The target was threonylcarbamoyl-AMP synthase from Gammaproteobacteria, an enzyme that makes a precursor for tRNA modification. Its site combined largely hydrophobic strand residues with neighbouring loops and a stretch near the C-terminus.

Target sequence: MSSNLLSASDRARIIALYQSNGVFAYPTEAVWGLGCNPFNRTAVERILALKKRPEDKGLIVVAADLSQLEAHLELTPEIIARITTPQSRSTTWLVPCPESMPSWVRGTHTQLAVRFSNHPLVKLLCESVAGPIISTSANPAGLSEALSEAETRAYFGDGVDCYVRGSLGDDPRPSQIIDSQSGAILRS

Starting nanobody: QVQLQESGGGLVQPGGSLRLSCAASGLTGEIYSMSWYRQAPGKERELVATTIIGVPTPQYADSVKGRFTISRDNAKNTVSLQMNSLKPEDTAVYYCNLVALDDIYLKEYWGQGTQVTVSS

In silico complex, binder last:
């Protein structure tokens, strides 16, 4: 029996938040995350404030597939082949990006950290908003990542506009991190 | 906080040898590369030698090939530069350079430098 991962009303709510300055929390592969439209400065700054995270560190952007991000990345055939190759686990790629990529997303870096999620709910969220979503662990700096909706609510309360119902993925490990240009595994 | 400590510089006659060492501390993530750069007075800083994770053969500037050897001790997070057949044109401040994962992105770190002087 298939399940309805996201009700029509919840989907409409997430789309409206994405189109405004909204911030939402959602379960990801390993931990709960905070998300918003990465190109909305106000929304990203809300996330950074909630996390007490400096802008210069940069954030991860999650997408359903490369088509949602390719216009914002500096891609070569070799990079495309690498980042579109299926991985056995959750993977974050460091991919070159132009200076036009907002500093509130990339921080001080010349690469963007991107994840093409296979988590069904995360993929559905990206498809529903027709775009990439900020993905960062749902905790203030210095505190443990949230592993449940309840822990996430305890951290952020009304500071987050919506808590998306759902389950974490089956693998509790954080994503591996791979440099797209060299193929070097930086975190496994 | 990541810190790099170079050692092993000094004064040596032409044809002599020195061994530079650089120890990294405070790492929170995987080292992508460890390298040596040098800067002579009035010149731009230049790459001398580098090791990159997953690349078995180190890379060297043409001016030092066959004379310098970079080696890495992953257990101690240390990189060394064995400099043989030294020439006056090797006189420079030598800098250790580290690129490593910091949280979710690569970050570059520099040592304070160690002086190498080749003079008779």
């Amino acid at each position: 029996m298939s399940s309805n991962l996201l009700s029509a009303s919840d989907r409409a709510r997430i789309i409206a938040l994405y189109q405004s300055n909204g911030v939402f929390a959602y379960p990801t592969e390993a931990v709960w995350g905070l998300g918003c439209n990465p190109f909305n400065r106000t929304a990203v700054e809300r996330i950074l404030a909630l996390k007490k995270r400096p802008e210069d560190k940069g954030l991860i952007v999650v997408a359903a597939d490369l088509s949602q991000l390719e216009a914002h990345l500096e891609l070569t055939p070799e990079i495309i082949a690498r980042i579109t190759t299926p991985q056995s686990r959750s993977t974050t790629w460091l991919v070159p990006c132009p200076e036009s990529m907002p500093s509130w997303v990339r921080g001080t870096h010349t690469q963007l950290a991107v994840r093409f999620s296979n988590h069904p709910l995360v993929k559905l969220l990206c498809e529903s908003v027709a775009g990439p979503i900020i993905s960062t662990s749902a905790n203030p700096a210095g505190l443990s990542e949230a592993l449940s909706e309840a822990e996430t609510r305890a951290y952020f309360g009304d500071g987050v506009d919506c808590y998306v119902r759902g389950s974490l993925g089956d693998d509790p490990r954080p994503s591996q991190i791979i440099d797209s240009q060299s193929g070097a595994i930086l975190r496994s | 906080q990541v810190q790099l400590q170079e050692s092993g510089g000094g004064l040596v006659q032409p044809g002599g040898s020195l061994r530079l060492s650089c120890a990294a501390s405070g790492l929170t993530g995987e080292i992508y590369s460890m390298s040596w750069y040098r800067q002579a007075p009035g010149k731009e800083r230049e790459l001398v030698a580098t090791t990159i994770i997953g690349v078995p053969t180190p890379q060297y500037a043409d001016s030092v090939k066959g004379r310098f050897t970079i080696s890495r001790d992953n257990a101690k997070n240390t990189v060394s530069l064995q400099m043989n057949s030294l020439k006056p044109e090797d006189t420079a401040v030598y800098y250790c350079n580290l690129v490593a994962l910091d949280d979710i992105y690569l970050k570059e770190y520099w040592g304070q430098g160690t002086q190498v002087t080749v003079s008779s």

All structures and binding effects were predicted by computer, not measured. Numbering runs sequentially along each chain, without an antibody scheme. Replacements were always in the binder, and each design was compared with the template, the best design up to that point.

## Design 1: Tyr105→Gly

Tyr105, in CDR3, lay against target Gly58, Leu94, His109, Leu112 and Ala113, hydrogen-bonding to the backbone of Leu59 and Ala113. With glycine, the model judged binding far less likely. No reliable pose emerged, probably because removing the ring emptied a pocket.

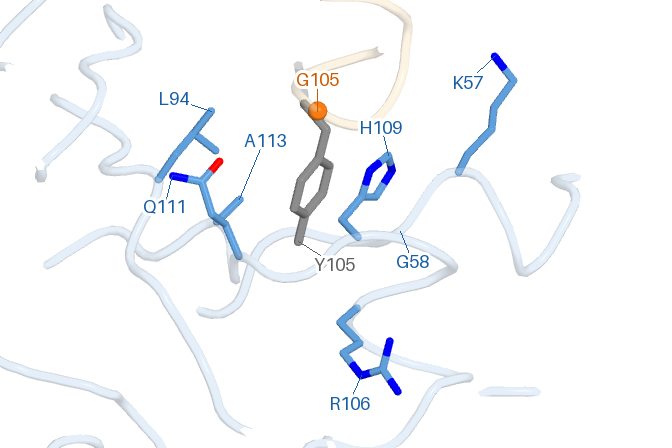
Tyr105→Gly overlaid on the template pose near target Leu94, His109 and Ala113, with the old side chain gray, the new orange and the target blue. Here and below, any dashes link polar atoms that lie close in one sampled model; the description keeps to bonds found in a majority of the models.

## Design 2: Leu101→Ile

Leu101, also in CDR3, rested on target Ile177 and Leu186. Its isomer was far less likely to bind, by the model, and could not be placed confidently. Branching nearer the backbone may have spoiled the fit or the loop's shape.

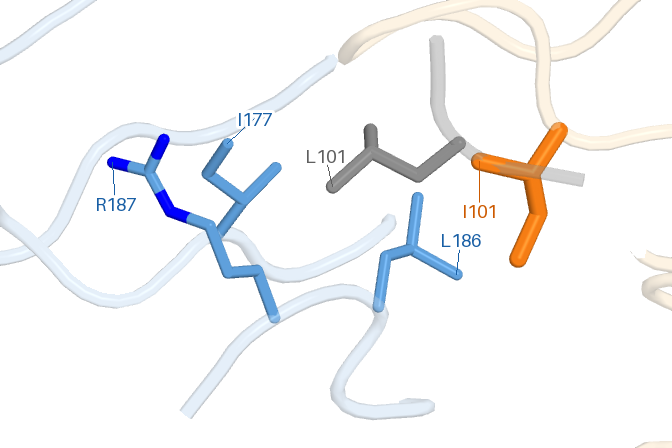
Leu101→Ile beside target Ile177, Leu186 and Arg187.

## Design 3: Glu30→Leu + Asp102→Lys + Ile104→Phe + Leu106→Trp

Glu30, in CDR1, touched target Leu186, and Asp102 grazed target Lys57. Ile104 met the target's Leu59, Ile60 and Ile177, and Leu106 its Leu94 and Leu186. Predicted binding became much less likely, with no dependable pose. Crowding or charge repulsion was plausible, but neither was isolated.

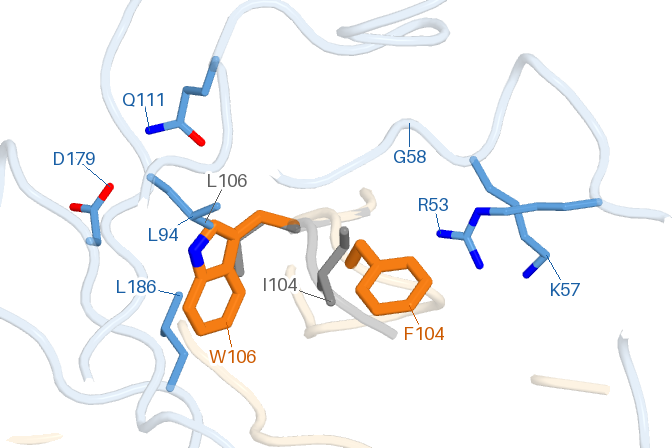
Ile104→Phe and Leu106→Trp overlaid on the template pose near target Gly58, Leu94 and Leu186.

## Design 4: Glu30→Arg

Glu30 leaned on target Leu186. Reversing its charge left the modelled likelihood of binding about the same, and the template stayed. Arginine kept that contact and hydrogen-bonded to the target's Ile185 backbone, suggesting that charge mattered little here.

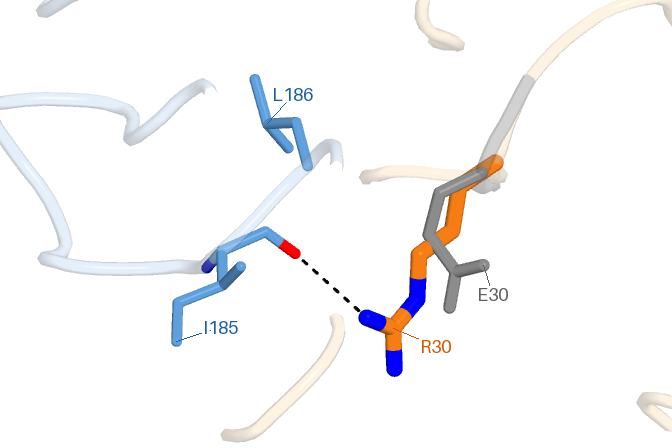
Glu30→Arg beside target Ile185 and Leu186.

## Design 5: Tyr32→Asn + Asp102→Glu + Tyr105→Leu + Leu106→Phe

Tyr32, in CDR1, covered target Ala184 and Leu186, and Asp102 brushed target Lys57. Tyr105 filled its pocket, while Leu106 met target Leu94 and Leu186. The model found this combination far less likely to bind and gave no convincing pose. Losing the ring at 105 was one possible cause.

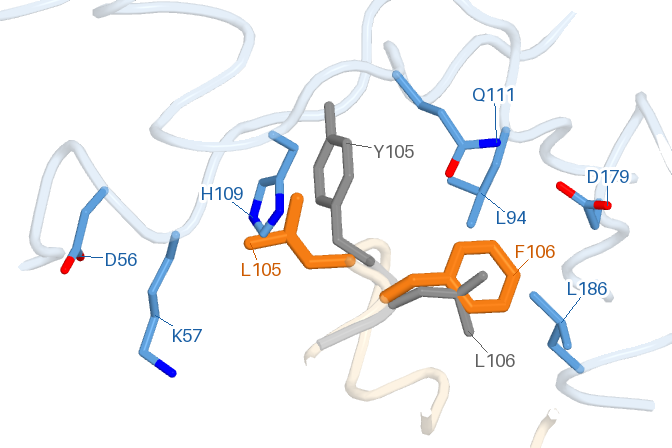
Tyr105→Leu and Leu106→Phe overlaid on the template pose near target Leu94, His109 and Leu186.

## Design 6: Leu106→Asp

Leu106 bridged target Leu94 and Leu186. Aspartate made binding far less likely in the model, leaving the pose uncertain. A carboxylate between two leucines would probably shed water without gaining a partner.

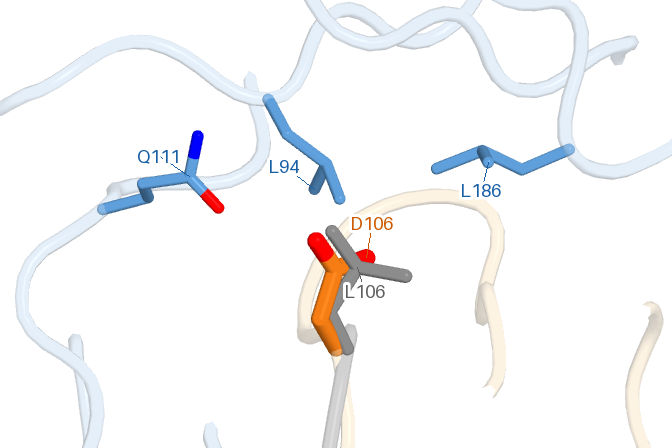
Leu106→Asp overlaid on the template pose near target Leu94, Gln111 and Leu186.

## Design 7: Tyr105→Arg

Tyr105 occupied the pocket by target Leu94, His109 and Ala113. By the model, the arginine version was much less likely to bind. It lacked a credible pose, suggesting that a long, charged chain could not substitute for an aromatic ring.

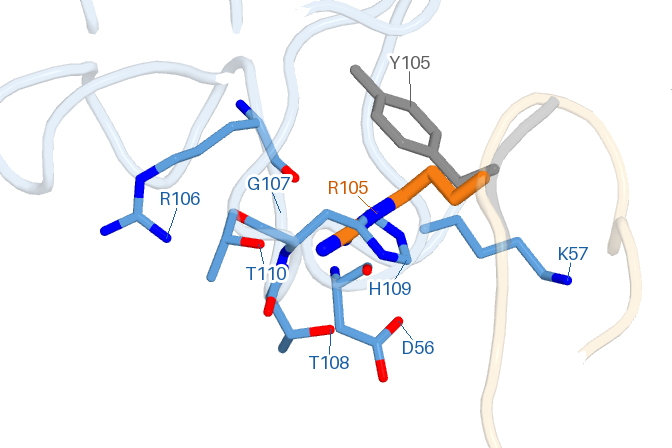
Tyr105→Arg overlaid on the template pose near target Lys57, Arg106 and His109.

## Design 8: Tyr32→Gly + Ile52→His + Ile53→Arg + Leu106→Ile

Tyr32 touched target Ala184 and Leu186, and Leu106 target Leu94 and Leu186. In CDR2, Ile52 had no lasting contact, while Ile53 skimmed target Ala184 and Ile185. This design was far more likely to bind, by the model, and became the template.

His52 now lay against target Ser182 and Ala184, and binder Arg53 rested on target Ile185 with a backbone-to-backbone hydrogen bond. Val55 reached target Gly183, and Glu30 traded target Leu186 for hydrogen bonds to Ser188. Gly32 made only glancing contact, Ile106 kept just target Leu186, and Ile104 lost target Ile177. Removing the tyrosine may have let CDR2 approach, although no single replacement could be credited.

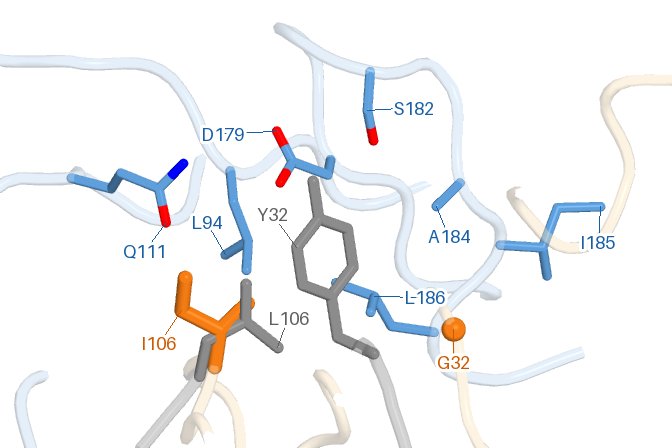
Leu106→Ile and Tyr32→Gly beside target Leu94, Ala184, Ile185 and Leu186.

## Design 9: Ser33→Leu + His52→Ala + Gly54→Met + Ile104→Thr

Ser33 grazed target Ser182 and Ala184, where His52 packed. Gly54 brushed target Ile185, and Ile104 met target Leu59 and Ile60. The predicted chance of binding fell steeply, and no pose was trustworthy. Trimming two contacting side chains while enlarging two small ones may have disrupted the fit.

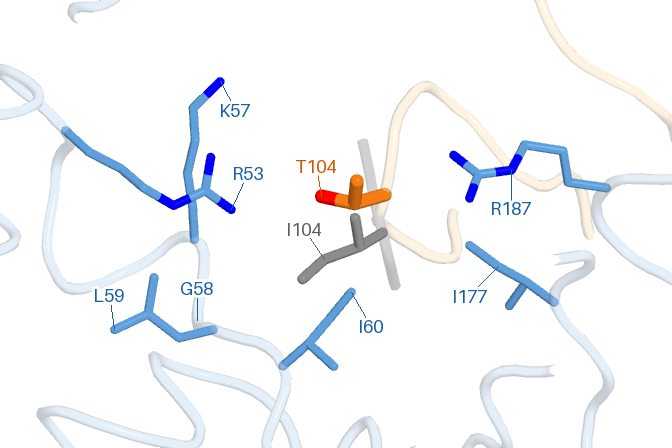
Ile104→Thr overlaid on the template pose near target Leu59, Ile60 and Ile177.

## Design 10: Tyr105→Phe

Tyr105 contacted target Gly58, Leu94, His109, Gln111, Leu112 and Ala113, and hydrogen-bonded to the Leu59 and Ala113 backbone. Phenylalanine was more likely to bind, by the model, and was carried forward. It lost those bonds and the Gln111 contact but kept the remaining packing. Perhaps the hydroxyl's bonds had not repaid the cost of burying it.

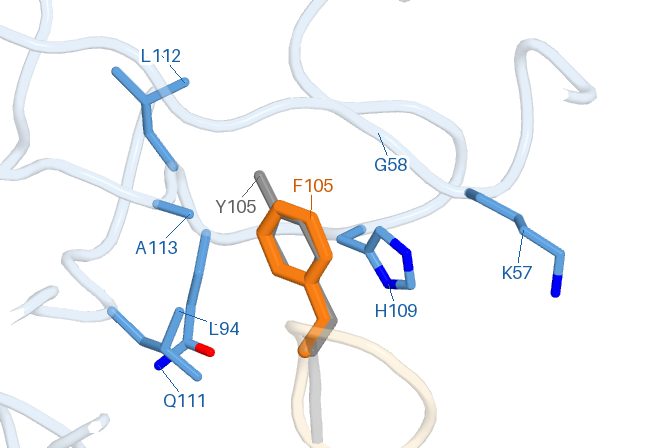
Tyr105→Phe among target Gly58, Leu94, His109, Leu112 and Ala113.

## Design 11: His52→Ile

His52 sat against target Ser182 and Ala184. Restoring isoleucine made the design far less likely to bind in the model. Ile52 kept only Ala184. Binder Arg53 gained a hydrogen bond to target Ser188, but Glu30 lost one, and Val55 left target Gly183. The flat, polar ring probably seated CDR2 better.

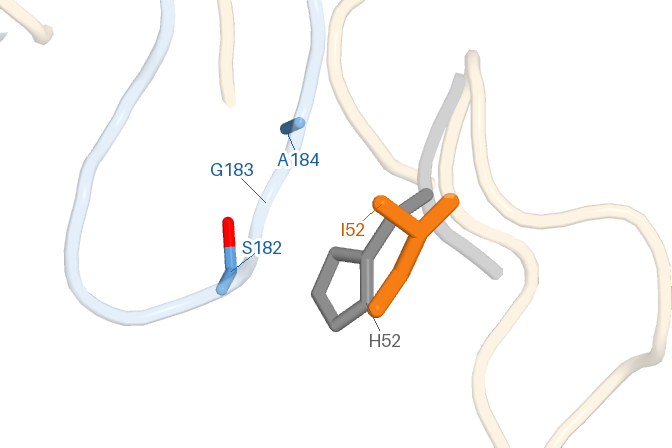
His52→Ile beside target Ser182, Gly183 and Ala184.

## Design 12: His52→Ile + Arg53→Lys + Phe105→Tyr + Ile106→Leu

His52 and binder Arg53 held target Ser182, Ala184 and Ile185, Phe105 filled the pocket, and Ile106 touched target Leu186. The model rated binding much less likely. Tyr105 recovered its hydrogen bonds, Leu106 regained target Leu94, and Lys53 bonded to the target's Ile185 backbone. However, Ile52 only skimmed target Ser182, Glu30 lost target Ser188, and Val55 lost target Gly183. This resembled design 11, so Ile52 may have been enough to explain the loss.

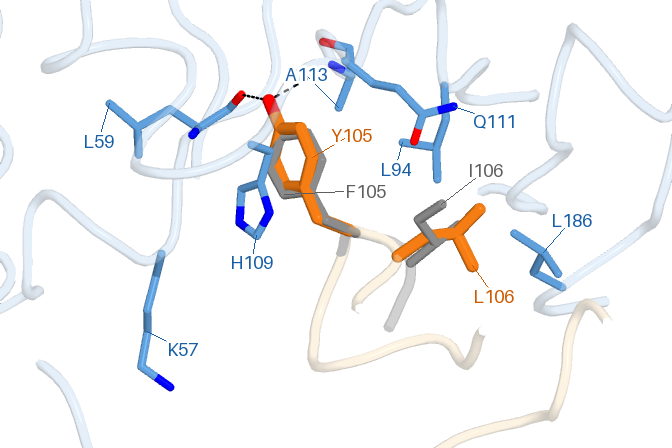
Phe105→Tyr and Ile106→Leu near target Leu59, Leu94, Ala113 and Leu186.

## Design 13: Ser33→Leu + His52→Ser + Arg53→Ile + Ile106→Ser

Ser33 and His52 faced target Ser182 and Ala184, binder Arg53 paired with target Ile185, and Ile106 met target Leu186. Binding was less likely, by the model. Leu33 and Ser52 both touched target Ala184, while Ser106 made only faint contacts. Ile53 kept the backbone pairing, which therefore did not require arginine. Thinner packing at 52 and 106 may have contributed to the decline.

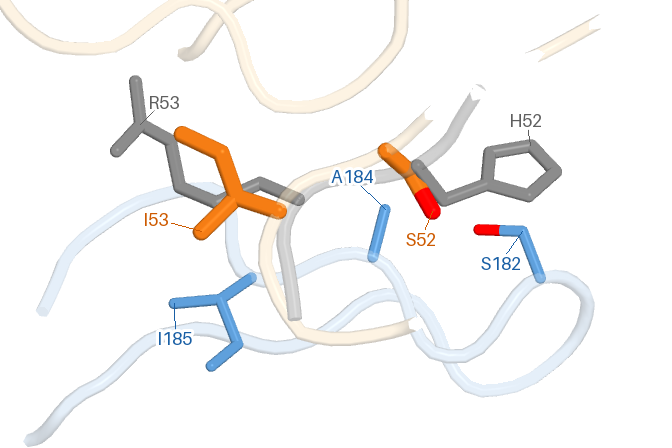
Arg53→Ile and His52→Ser beside target Ser182, Ala184 and Ile185.

## Design 14: Ile106→Tyr

Ile106 packed only against target Leu186. With tyrosine the model found binding more likely, and this became the template. The ring spanned target Leu94 and Leu186, and the residue hydrogen-bonded to target Gln111. Covering a hydrophobic patch while satisfying its polar rim apparently outweighed Leu101 losing target Ile177 and Phe105 losing target Gly58.

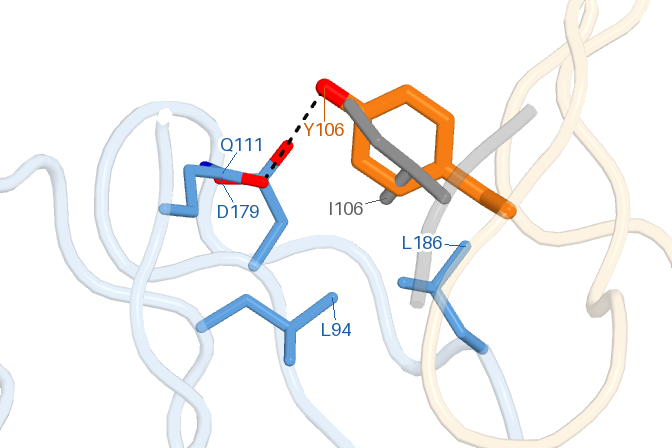
Ile106→Tyr beside target Leu94, Gln111 and Leu186.

## Design 15: Ile104→Met

Ile104 nestled against target Leu59 and Ile60. Methionine, although also hydrophobic, was predicted to be far less likely to bind. No firm pose formed, perhaps because this spot needed a compact, branched shape.

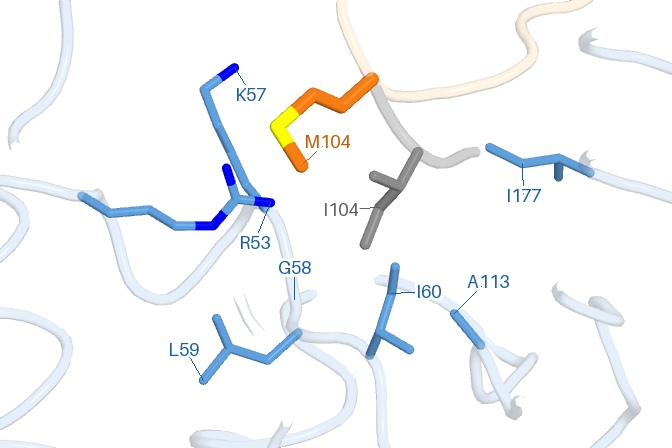
Ile104→Met overlaid on the template pose near target Leu59, Ile60 and Ile177.

## Design 16: Gly32→Tyr + Arg53→Lys + Val55→Ser + Phe105→Tyr

Gly32 skimmed target Ala184 to Leu186, and binder Arg53 bonded to the target's Ile185 and Leu186 backbone. Val55 touched target Gly183, and Phe105 filled the pocket. By the model, binding became far less likely, with no reliable pose. Tyr32 may have obstructed the closer CDR2, but it was not tested alone.

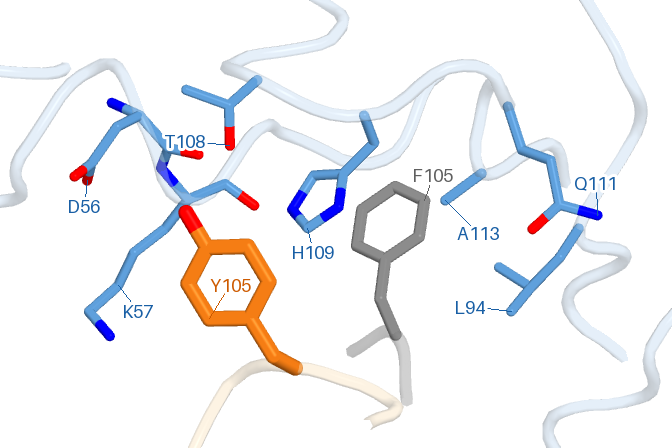
Phe105→Tyr overlaid on the template pose near target Leu94, His109 and Ala113.

## Design 17: Asp103→Trp

Binder Asp103 formed a salt bridge with the target's Arg53. Tryptophan left the design much less likely to bind in the model, and its placement was unresolved. The lost charge pair, the added bulk or both could have been responsible.

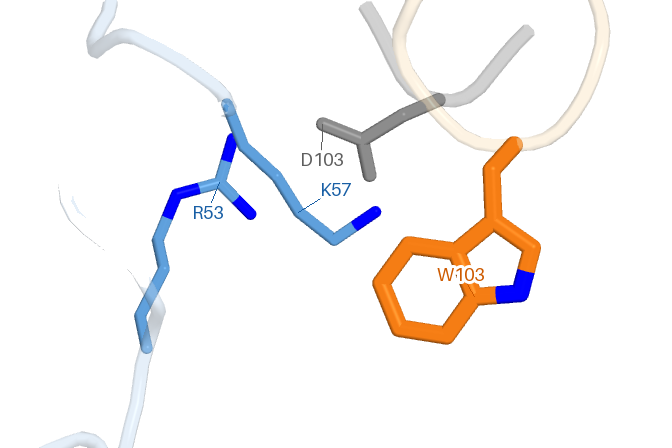
Asp103→Trp overlaid on the template pose near target Arg53 and Lys57.

## What the target wanted

Design 14 was the best overall, with a confidently modelled interface and a far higher predicted likelihood of binding than the start. It carried Tyr32→Gly + Ile52→His + Ile53→Arg + Tyr105→Phe + Leu106→Tyr.

Final nanobody: QVQLQESGGGLVQPGGSLRLSCAASGLTGEIGSMSWYRQAPGKERELVATTHRGVPTPQYADSVKGRFTISRDNAKNTVSLQMNSLKPEDTAVYYCNLVALDDIFYKEYWGQGTQVTVSS

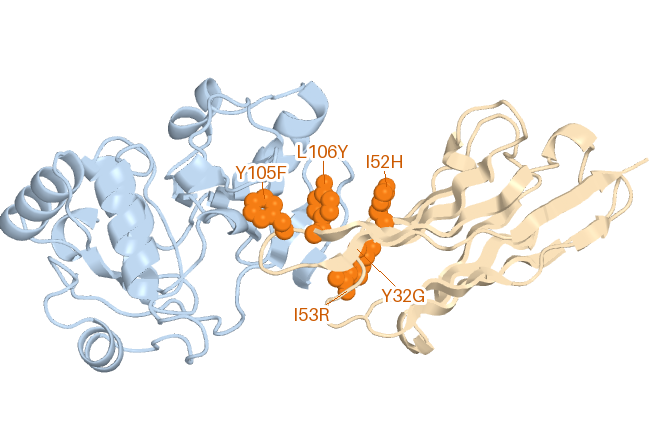
The final complex, with the target pale blue, the binder pale orange and side chains differing from the start as orange spheres.

In CDR3, the predictions favored closely fitted hydrophobic side chains: Leu101 on target Leu186 and Arg187, Ile104 on target Leu59 and Ile60, and an aromatic at 105, preferably phenylalanine, by target Leu94, His109 and Ala113. They also favored Tyr106, covering target Leu94 and Leu186 while bonding to Gln111, and acidic Asp103 opposite target Arg53.

Along the target's C-terminal stretch, the preferred arrangement had His52 against target Ser182 and Ala184, the backbone of binder residue 53 paired with target Ile185, Val55 on target Gly183, and Glu30 bonded to target Ser188. Gly32 accompanied this arrangement, although its own contribution was never isolated.

The predictions argued against glycine or arginine at 105, aspartate at 106, tryptophan at 103 and isoleucine at 52. Even conservative changes, isoleucine at 101 or methionine at 104, fared badly, so shape appeared to matter as much as hydrophobicity.